Researcher: The target is a bacterial DUF1330 domain-containing protein.

Target sequence: MPALVFGNIVAVRNPEGLAEYRRRAASTLEPYGGRFFLRGADIDVLEGDWVPGHVSVVEFPSAEHARRWYRSPEYQELVAVRTGVDLQLVLFEGEEG

Starting antibody Fv: VH: QVQLVESGAEVKKPGSSVKVSCKASGGTSRIFTFSWVRQAPGQGPEWMGGISSLYAATKYAPKFQGRVTITADDFAGTVYMELSSLRSEDTAMYYCAKSKNLIDFVSMSVWGKGTTVTVSS VL: QSVLTQPPSVSAAPGQKVTISCSGSSSDGELGLVSWYQQLPGTAPKLLIYDDDERPSGIPDRFSGSKSGTSATLGITGLQTGDEADYYCGTLDFSLGVHVVFGGGTKLTVL

Here is the predicted structure of the unmutated complex.
């Protein structure tokens, strides 16, 4: 059952760390079946007060795959690299459709 | 679809300042990343600086640090560039550009048509 | 701050392929994120490639990008006479704060 990881960058105090994170992060997805569904989406706020930043969405085969990716040594190394980047990372568990 | 229109061409004397505006239409947002790029006749482009809603401080190329000021009016969708202490070498086409990726300045996907600043004595 | 070096010119016949290189100094380490721009005479630059190898919507897949270490390459296959233009690489540079550096440009002539 597919799961989505929503990433929203809302502030960047470490541009160099962000660039390094972006260079290396995508390759951490493949071993866990992760694929970008959206990458740096253009935002058009249709309703409401929330204004997202830089949004990306990654699809995984399951929430378990996404959790293994997040906890992986490869990805966790990059969490330190992106210190000073305010990233909201949220896992959405879907129902089988 | 976003369109960018720079203010009209300017003729300036050495030692003066110029302020160019860039109006974004067709998709204004409080989240943005814009750059100013100039191109002298027969030369390649030069990035001058950029402003982003995701960065606390405006960024400038080292060559222009101290002479250029970039500001934005978030709600009007307008970005400004002011270049001071003008010299003949500042004669160029000046472009504003909007990034594809809000988190970087190098993915400039939408460009204005440019505006000429001529510095002559 | 780093200089990005491009060949001043390249040429090839219609239907052929060409590559354009973009090289940073080896002493500056790896290149940052690379973009490629096409500039037709009298027009603003147009983004062809961003994030090293991604194409914006509307750019045909005969344009491709790659990056390895201190070097990046723009590939163009199936050359058309309309591809005759100046081509610039650009990268993020962090050595003196974050900013964009462009290459000197490559004039592509289609015979």

Modeller: All the structures and outcomes here are predictions from a structural model, plausible but untested by experiment.

Researcher: Numbering each chain sequentially, with H: for heavy, L: for light and no prefix for the target, what does H:Ile103 to Leu do?

Modeller: This CDR-H3 isoleucine rests against Ile9, Leu18, Arg22 and His54. Predicted affinity is essentially unchanged, so the starting design remains the parent. Leucine meets the same residues, probably because it is similar in size and equally nonpolar, and H:Asn101 gains a hydrogen bond to His54.

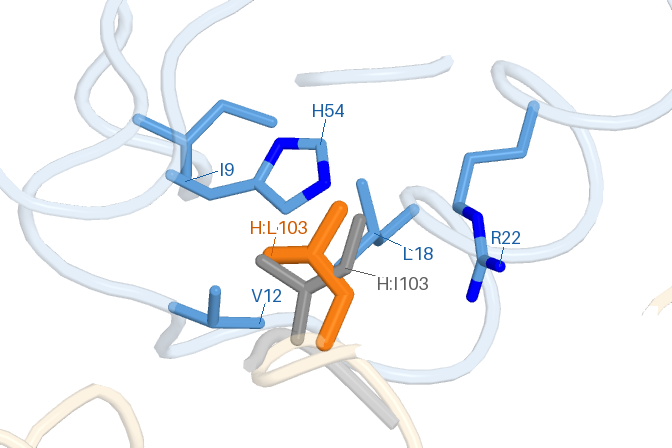
H:Ile103 to Leu near Ile9, Leu18, Arg22 and His54, with the old side chain gray, the new one orange and target residues blue. Here and below, any dashes link polar atoms that lie close in one sampled model; the description keeps to bonds found in a majority of the models.

Researcher: What about H:Leu54 to Tyr, H:Ile103 to Asp and L:Glu30 to Asp together?

Modeller: H:Leu54, in CDR-H2, touches Val10 and shares a backbone hydrogen bond with Val12. H:Ile103 sits by Ile9 and Leu18, while L:Glu30 grazes Arg23. Predicted affinity falls sharply, and no reliable binding arrangement emerges. A charge beside those nonpolar residues is a plausible cause, but the mutations cannot be separated.

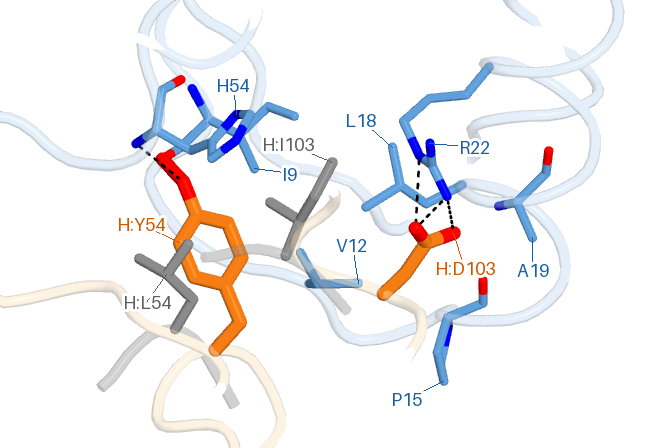
H:Leu54 to Tyr and H:Ile103 to Asp, with Ile9, Val12, Leu18 and Arg22.

Researcher: And H:Leu54 to Ile with H:Asn101 to Thr?

Modeller: The leucine meets Val10 and Val12, and the CDR-H3 asparagine lies against His54. Predicted affinity falls, so the parent stays. Both replacements keep those partners, and H:Leu102 and L:Leu33 even add packing, so the contacts do not explain the loss.

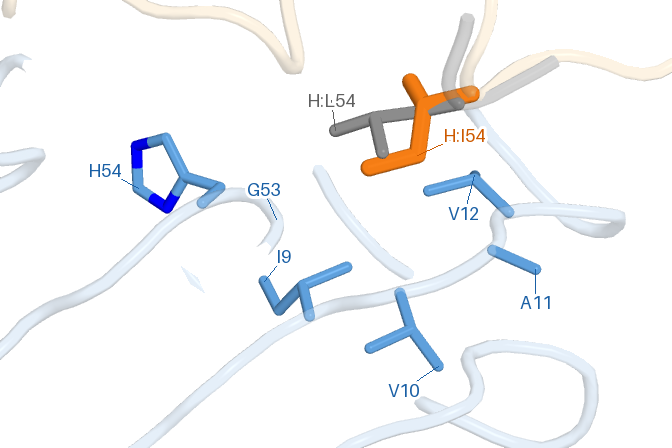
H:Leu54 to Ile beside Val10, Ala11 and Val12.

Researcher: How does H:Asn101 to His fare with L:Val98 to Glu?

Modeller: The asparagine touches His54, and the CDR-L3 valine touches Pro15. Predicted affinity rises, and this variant becomes the parent. H:His101 reaches Arg39 as well as His54, while L:Glu98 only brushes Pro15. H:Leu102 settles against Gly53 and His54, and L:Leu33 against Arg22, but those contacts also appear in the previous variant. The histidine ring's wider reach may help, though neither mutation is tested alone.

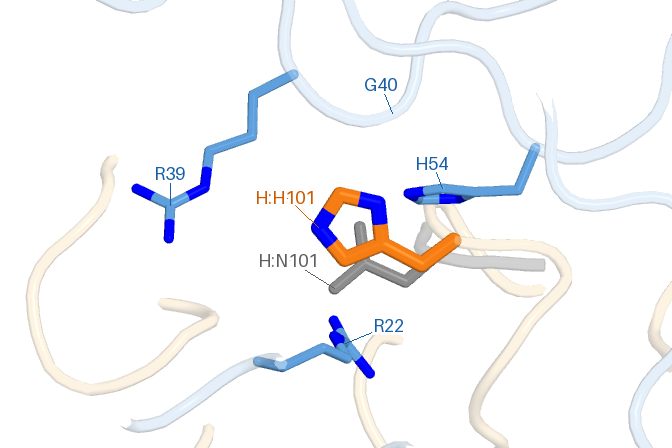
H:Asn101 to His among Arg22, Arg39, Gly40 and His54.

Researcher: What follows from H:Tyr55 to Leu, H:Ile103 to Phe and L:Leu31 to Phe?

Modeller: The CDR-H2 tyrosine covers Val12 and Pro15, the isoleucine occupies the patch around Ile9 and Leu18, and L:Leu31 skims Arg23. Predicted affinity falls steeply, leaving the antibody without a dependable placement. Phenylalanine may be too bulky at H:103, although the other mutations could contribute.

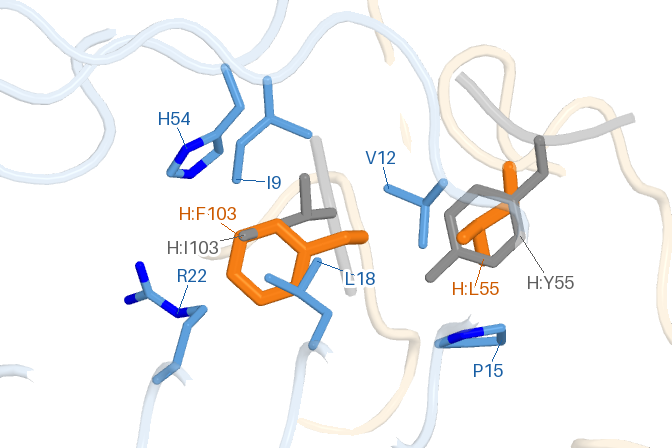
H:Ile103 to Phe and H:Tyr55 to Leu, with Ile9, Val12, Pro15 and Leu18.

Researcher: And H:Ile103 to Met alone?

Modeller: The isoleucine contacts Ile9, Leu18, Arg22 and His54. With methionine, predicted affinity falls a long way, and the complex becomes uncertain. Since leucine is tolerated in the starting design, this site seems to need a compact, branched shape as well as nonpolar character.

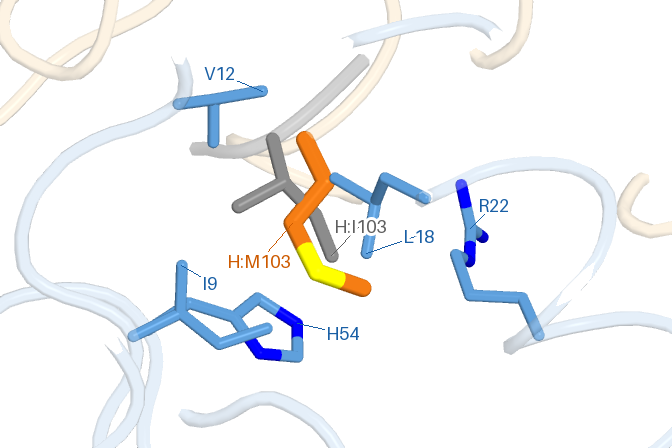
H:Ile103 to Met near Ile9, Leu18, Arg22 and His54.

Researcher: What about H:Ile103 to Gln with L:Asp51 to Glu?

Modeller: Both original residues engage Arg22, the isoleucine by packing and the CDR-L2 aspartate by a salt bridge. Predicted affinity falls heavily, with no trustworthy structure to inspect. Glutamine brings polarity to a partly nonpolar patch, and glutamate carries its charge farther out; either could disturb the fit.

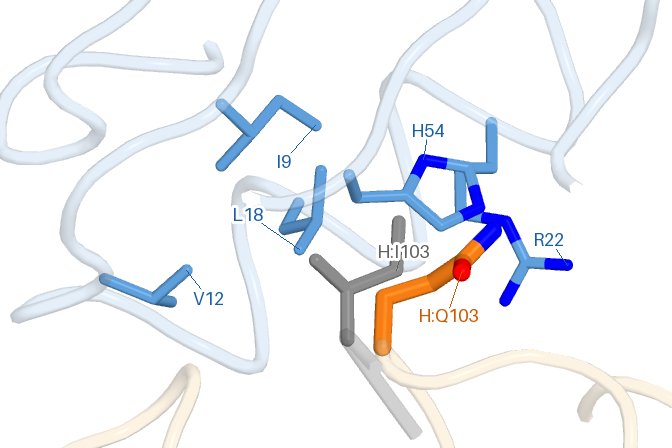
H:Ile103 to Gln alongside Ile9, Leu18, Arg22 and His54.

Researcher: What does L:Gly32 to Asn do?

Modeller: This CDR-L1 glycine has no lasting contact with the target. Predicted affinity rises, and the mutation is carried forward. The asparagine lightly touches Ala19, and L:Glu98 now rests on Pro15. A small side chain here may help seat the light chain against that helix, though the direct contact is slim.

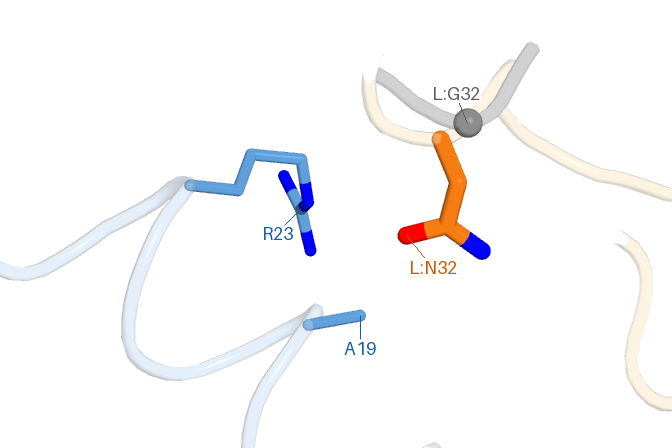
L:Gly32 to Asn near Ala19 and Arg23.

Researcher: And L:Asp51 to Tyr?

Modeller: The aspartate pairs with Arg22. Predicted affinity falls sharply on this mutation alone, and the binding mode is no longer well defined. The likely reason is that a bulky, neutral ring cannot replace the negative charge facing the arginine.

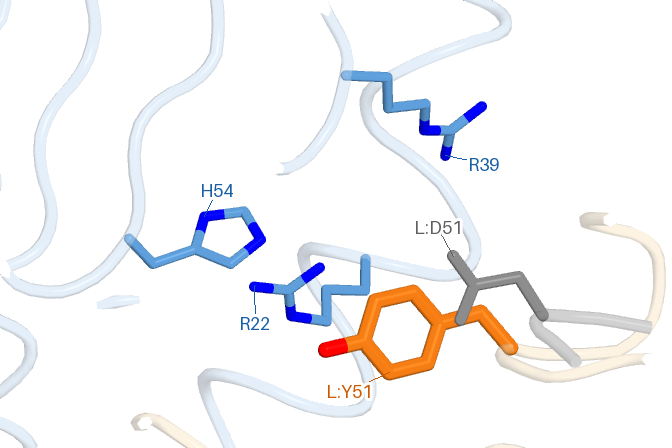
L:Asp51 to Tyr with Arg22, Arg39 and His54.

Researcher: How about H:Leu54 to Asn?

Modeller: The leucine lies on Val10 and bonds backbone to backbone with Val12. There is a large fall in predicted affinity, and no convincing complex. Asparagine could in principle make the same backbone bond, which suggests the nonpolar side chain matters. The earlier isoleucine variant hints that shape counts too, though it carries another mutation.

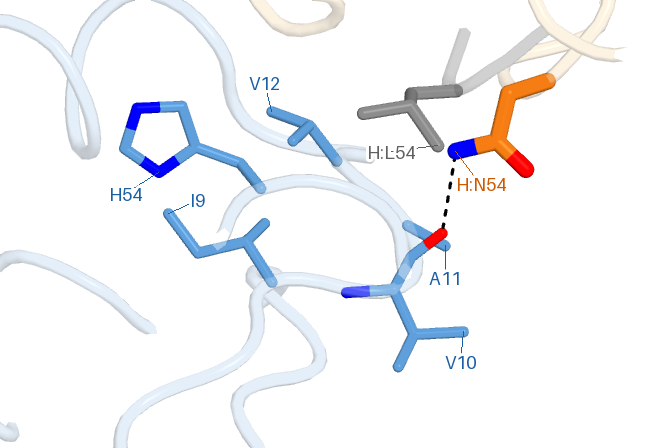
H:Leu54 to Asn beside Ile9, Val10, Ala11 and Val12.

Researcher: What happens with L:Leu31 to Val and L:Phe94 to Ser?

Modeller: The leucine only grazes Arg23, whereas the CDR-L3 phenylalanine spans Pro15, Glu16 and Ala19. Predicted affinity falls greatly. Neither replacement holds a contact, and L:Glu30 loses a salt bridge to Arg23, although L:Asn32 now leans on that arginine. Removing the ring from the helix face is probably the larger cost, but it is not isolated.

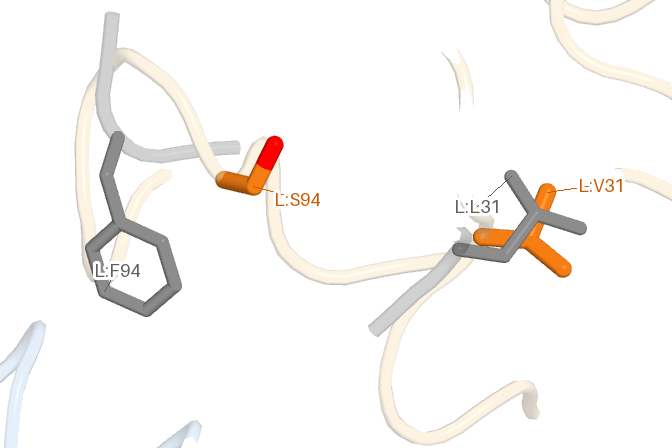
L:Phe94 to Ser and L:Leu31 to Val, with the old binder overlaid on the new pose and no target residue close enough to draw.

Researcher: And H:Tyr55 to Glu?

Modeller: The tyrosine sits against Val12 and Pro15. Predicted affinity rises, giving a new parent. Glutamate keeps both contacts, presumably through the carbon part of its side chain, and H:Leu54 additionally reaches Gly53. The ring appears dispensable, and a slimmer residue may let the loop settle better.

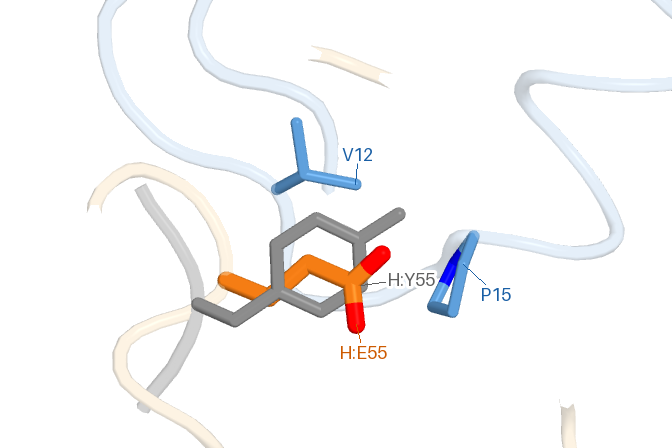
H:Tyr55 to Glu beside Val12 and Pro15.

Researcher: What of H:Leu54 to Ser, H:Lys100 to His and H:Ile103 to Trp?

Modeller: The leucine meets Val10, Val12 and Gly53, the lysine forms a salt bridge with Asp42, and the isoleucine lies by Ile9 and Leu18. Predicted affinity falls steeply, and the antibody cannot be placed with confidence. Lost nonpolar packing at H:54 and crowding at H:103 would both fit the earlier variants.

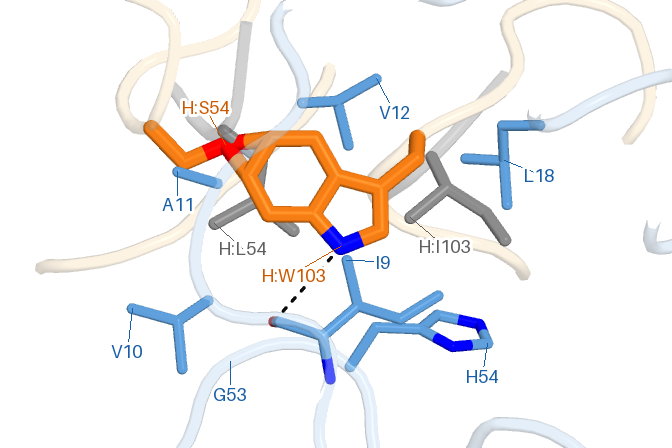
H:Ile103 to Trp and H:Leu54 to Ser, with Ile9, Val10, Leu18 and Gly53.

Researcher: What of H:Ile31 to Asn, H:Lys100 to Thr and H:Ser109 to Asp?

Modeller: The CDR-H1 isoleucine touches Val51, the lysine pairs with Asp42, and the CDR-H3 serine has no stable target partner. Predicted affinity rises, and all three mutations pass into the parent. H:Asn31 hydrogen-bonds to the Pro52 backbone, while the other two make no steady contact. H:His101 trades packing against His54 for a backbone hydrogen bond and meets Ala41, L:Leu33 gains Ala19, and H:Ile103 loses Ile9 and Leu18. The new hydrogen bonds may outweigh the lost salt bridge, but no single mutation can take the credit.

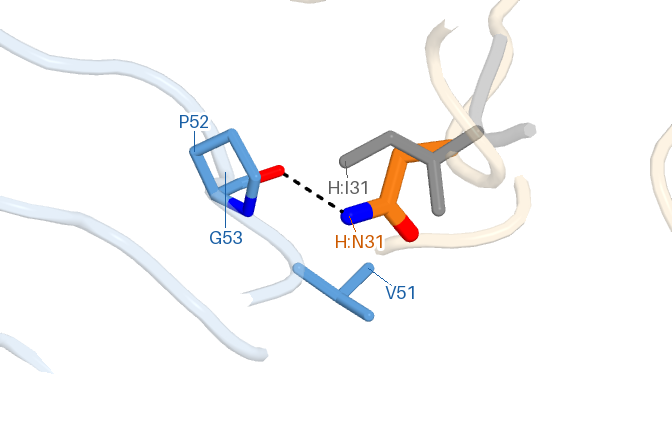
H:Ile31 to Asn next to Val51, Pro52 and Gly53.

Researcher: How do H:Asn31 to Asp, H:His101 to Tyr and L:Asn32 to Gly fare?

Modeller: In the parent, H:Asn31 bonds to Pro52 and L:Asn32 to Arg23, while H:His101 lies along Gly40, Ala41 and Asp42 and bonds to His54. Predicted affinity falls far. Both asparagine bonds vanish, as does one from H:Thr28 to Asp44, although tyrosine keeps most of the histidine's contacts. Aspartate's side chain cannot donate a hydrogen bond to a backbone carbonyl, and glycine has no side chain, so both plausibly contribute.

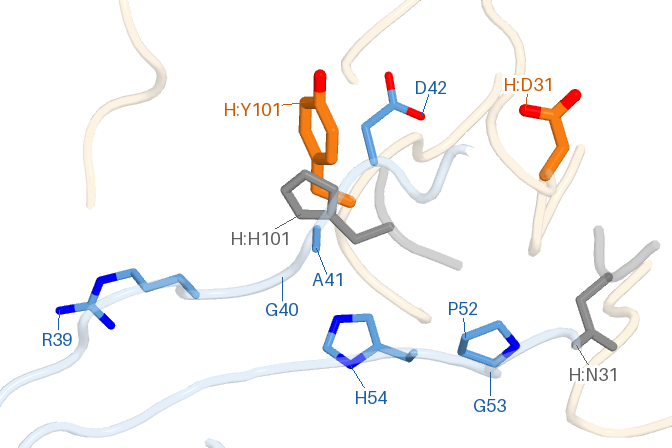
H:His101 to Tyr and H:Asn31 to Asp, with Ala41, Asp42, Pro52 and His54.

Researcher: And H:Asn31 to Tyr with L:Asp51 to Tyr?

Modeller: The asparagine bonds to Pro52, and the aspartate now bridges both Arg22 and Arg39. Predicted affinity falls sharply. H:Tyr31 spreads over Val51, Pro52 and Gly53, and L:Tyr51 rests on Arg22, but the hydrogen bond and salt bridges are gone. Packing seems a poor substitute, consistent with the earlier result for L:Asp51 to Tyr alone.

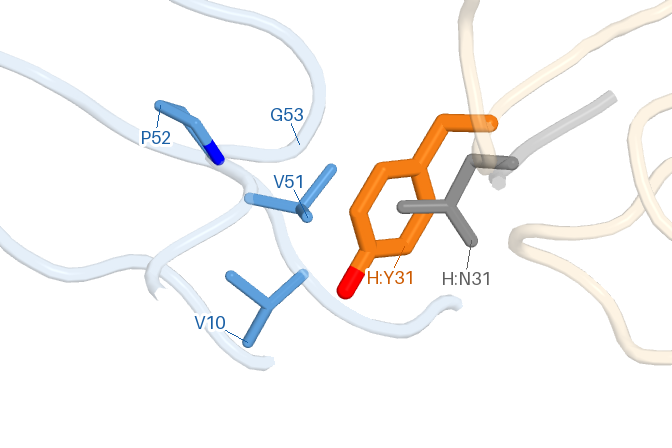
H:Asn31 to Tyr near Val10, Val51, Pro52 and Gly53.

Researcher: What does H:Arg30 to Gly do?

Modeller: This CDR-H1 arginine lies against Val51. Predicted affinity falls, so arginine stays. Glycine scarcely reaches Val51, and H:Leu54 loses Gly53. Reduced packing and a floppier loop are both possible reasons.

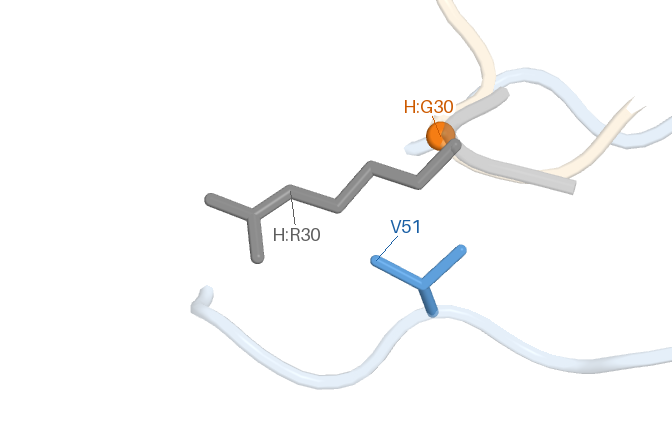
H:Arg30 to Gly beside Val51.

Researcher: And H:Thr28 to Ser?

Modeller: The threonine, also in CDR-H1, hydrogen-bonds to Asp44. Predicted affinity holds about level, and the parent is kept. Serine makes the same bond, suggesting that threonine's methyl group adds little.

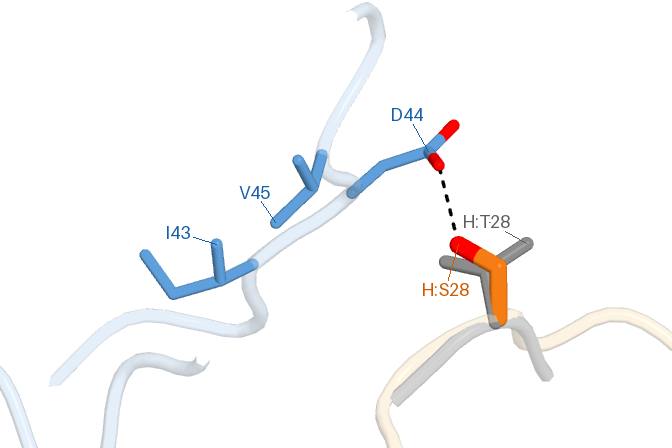
H:Thr28 to Ser with Ile43, Asp44 and Val45.

Researcher: Which design comes out best overall?

Modeller: The one carrying H:Ile31 to Asn, H:Tyr55 to Glu, H:Lys100 to Thr, H:Asn101 to His, H:Ser109 to Asp, L:Gly32 to Asn and L:Val98 to Glu. Its predicted affinity is far above the starting design's, and its interface is modelled with confidence.

Its sequence: VH: QVQLVESGAEVKKPGSSVKVSCKASGGTSRNFTFSWVRQAPGQGPEWMGGISSLEAATKYAPKFQGRVTITADDFAGTVYMELSSLRSEDTAMYYCAKSTHLIDFVSMDVWGKGTTVTVSS VL: QSVLTQPPSVSAAPGQKVTISCSGSSSDGELNLVSWYQQLPGTAPKLLIYDDDERPSGIPDRFSGSKSGTSATLGITGLQTGDEADYYCGTLDFSLGEHVVFGGGTKLTVL

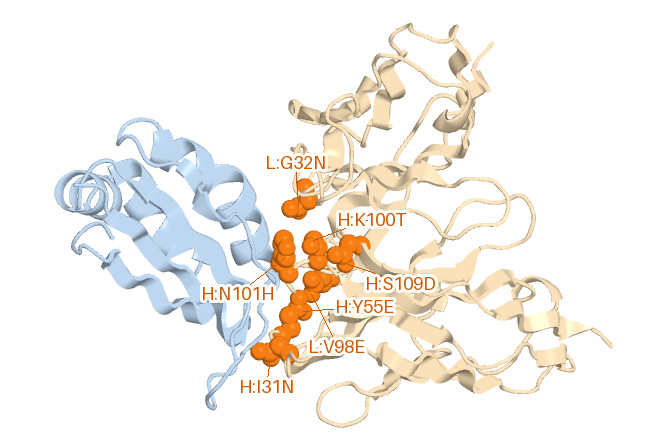
The whole final complex, with the target pale blue, the binder pale orange and side chains that differ from the start as orange spheres.

Researcher: So what does this target want from a binder?

Modeller: The predictions favor negative charge facing Arg22 and Arg39, supplied by L:Asp51, L:Glu54 and H:Asp104, of which only L:Asp51 is probed directly. They also favor closely fitted nonpolar side chains: leucine at H:54 against Val10, with its backbone bonded to Val12, and isoleucine or leucine at H:103 beside Arg22 and His54. Along the helix from Pro15 to Arg23, the preferred design has the ring of L:Phe94, packing from L:Leu33 and asparagine at L:32, with glutamate preferred over tyrosine at H:55.

The target's loops appear to suit polar partners: a hydroxyl at H:28 for Asp44, asparagine at H:31 for the Pro52 backbone, and histidine at H:101 along Gly40 to Asp42, though the latter two arrive only alongside other mutations. Arginine at H:30 adds packing against Val51.

The predictions argue against methionine at H:103, asparagine at H:54, tyrosine at L:51 and glycine at H:30. With less certainty, since the evidence comes from combined mutations, they also disfavor polar or aromatic residues at H:103 and removing the ring at L:94.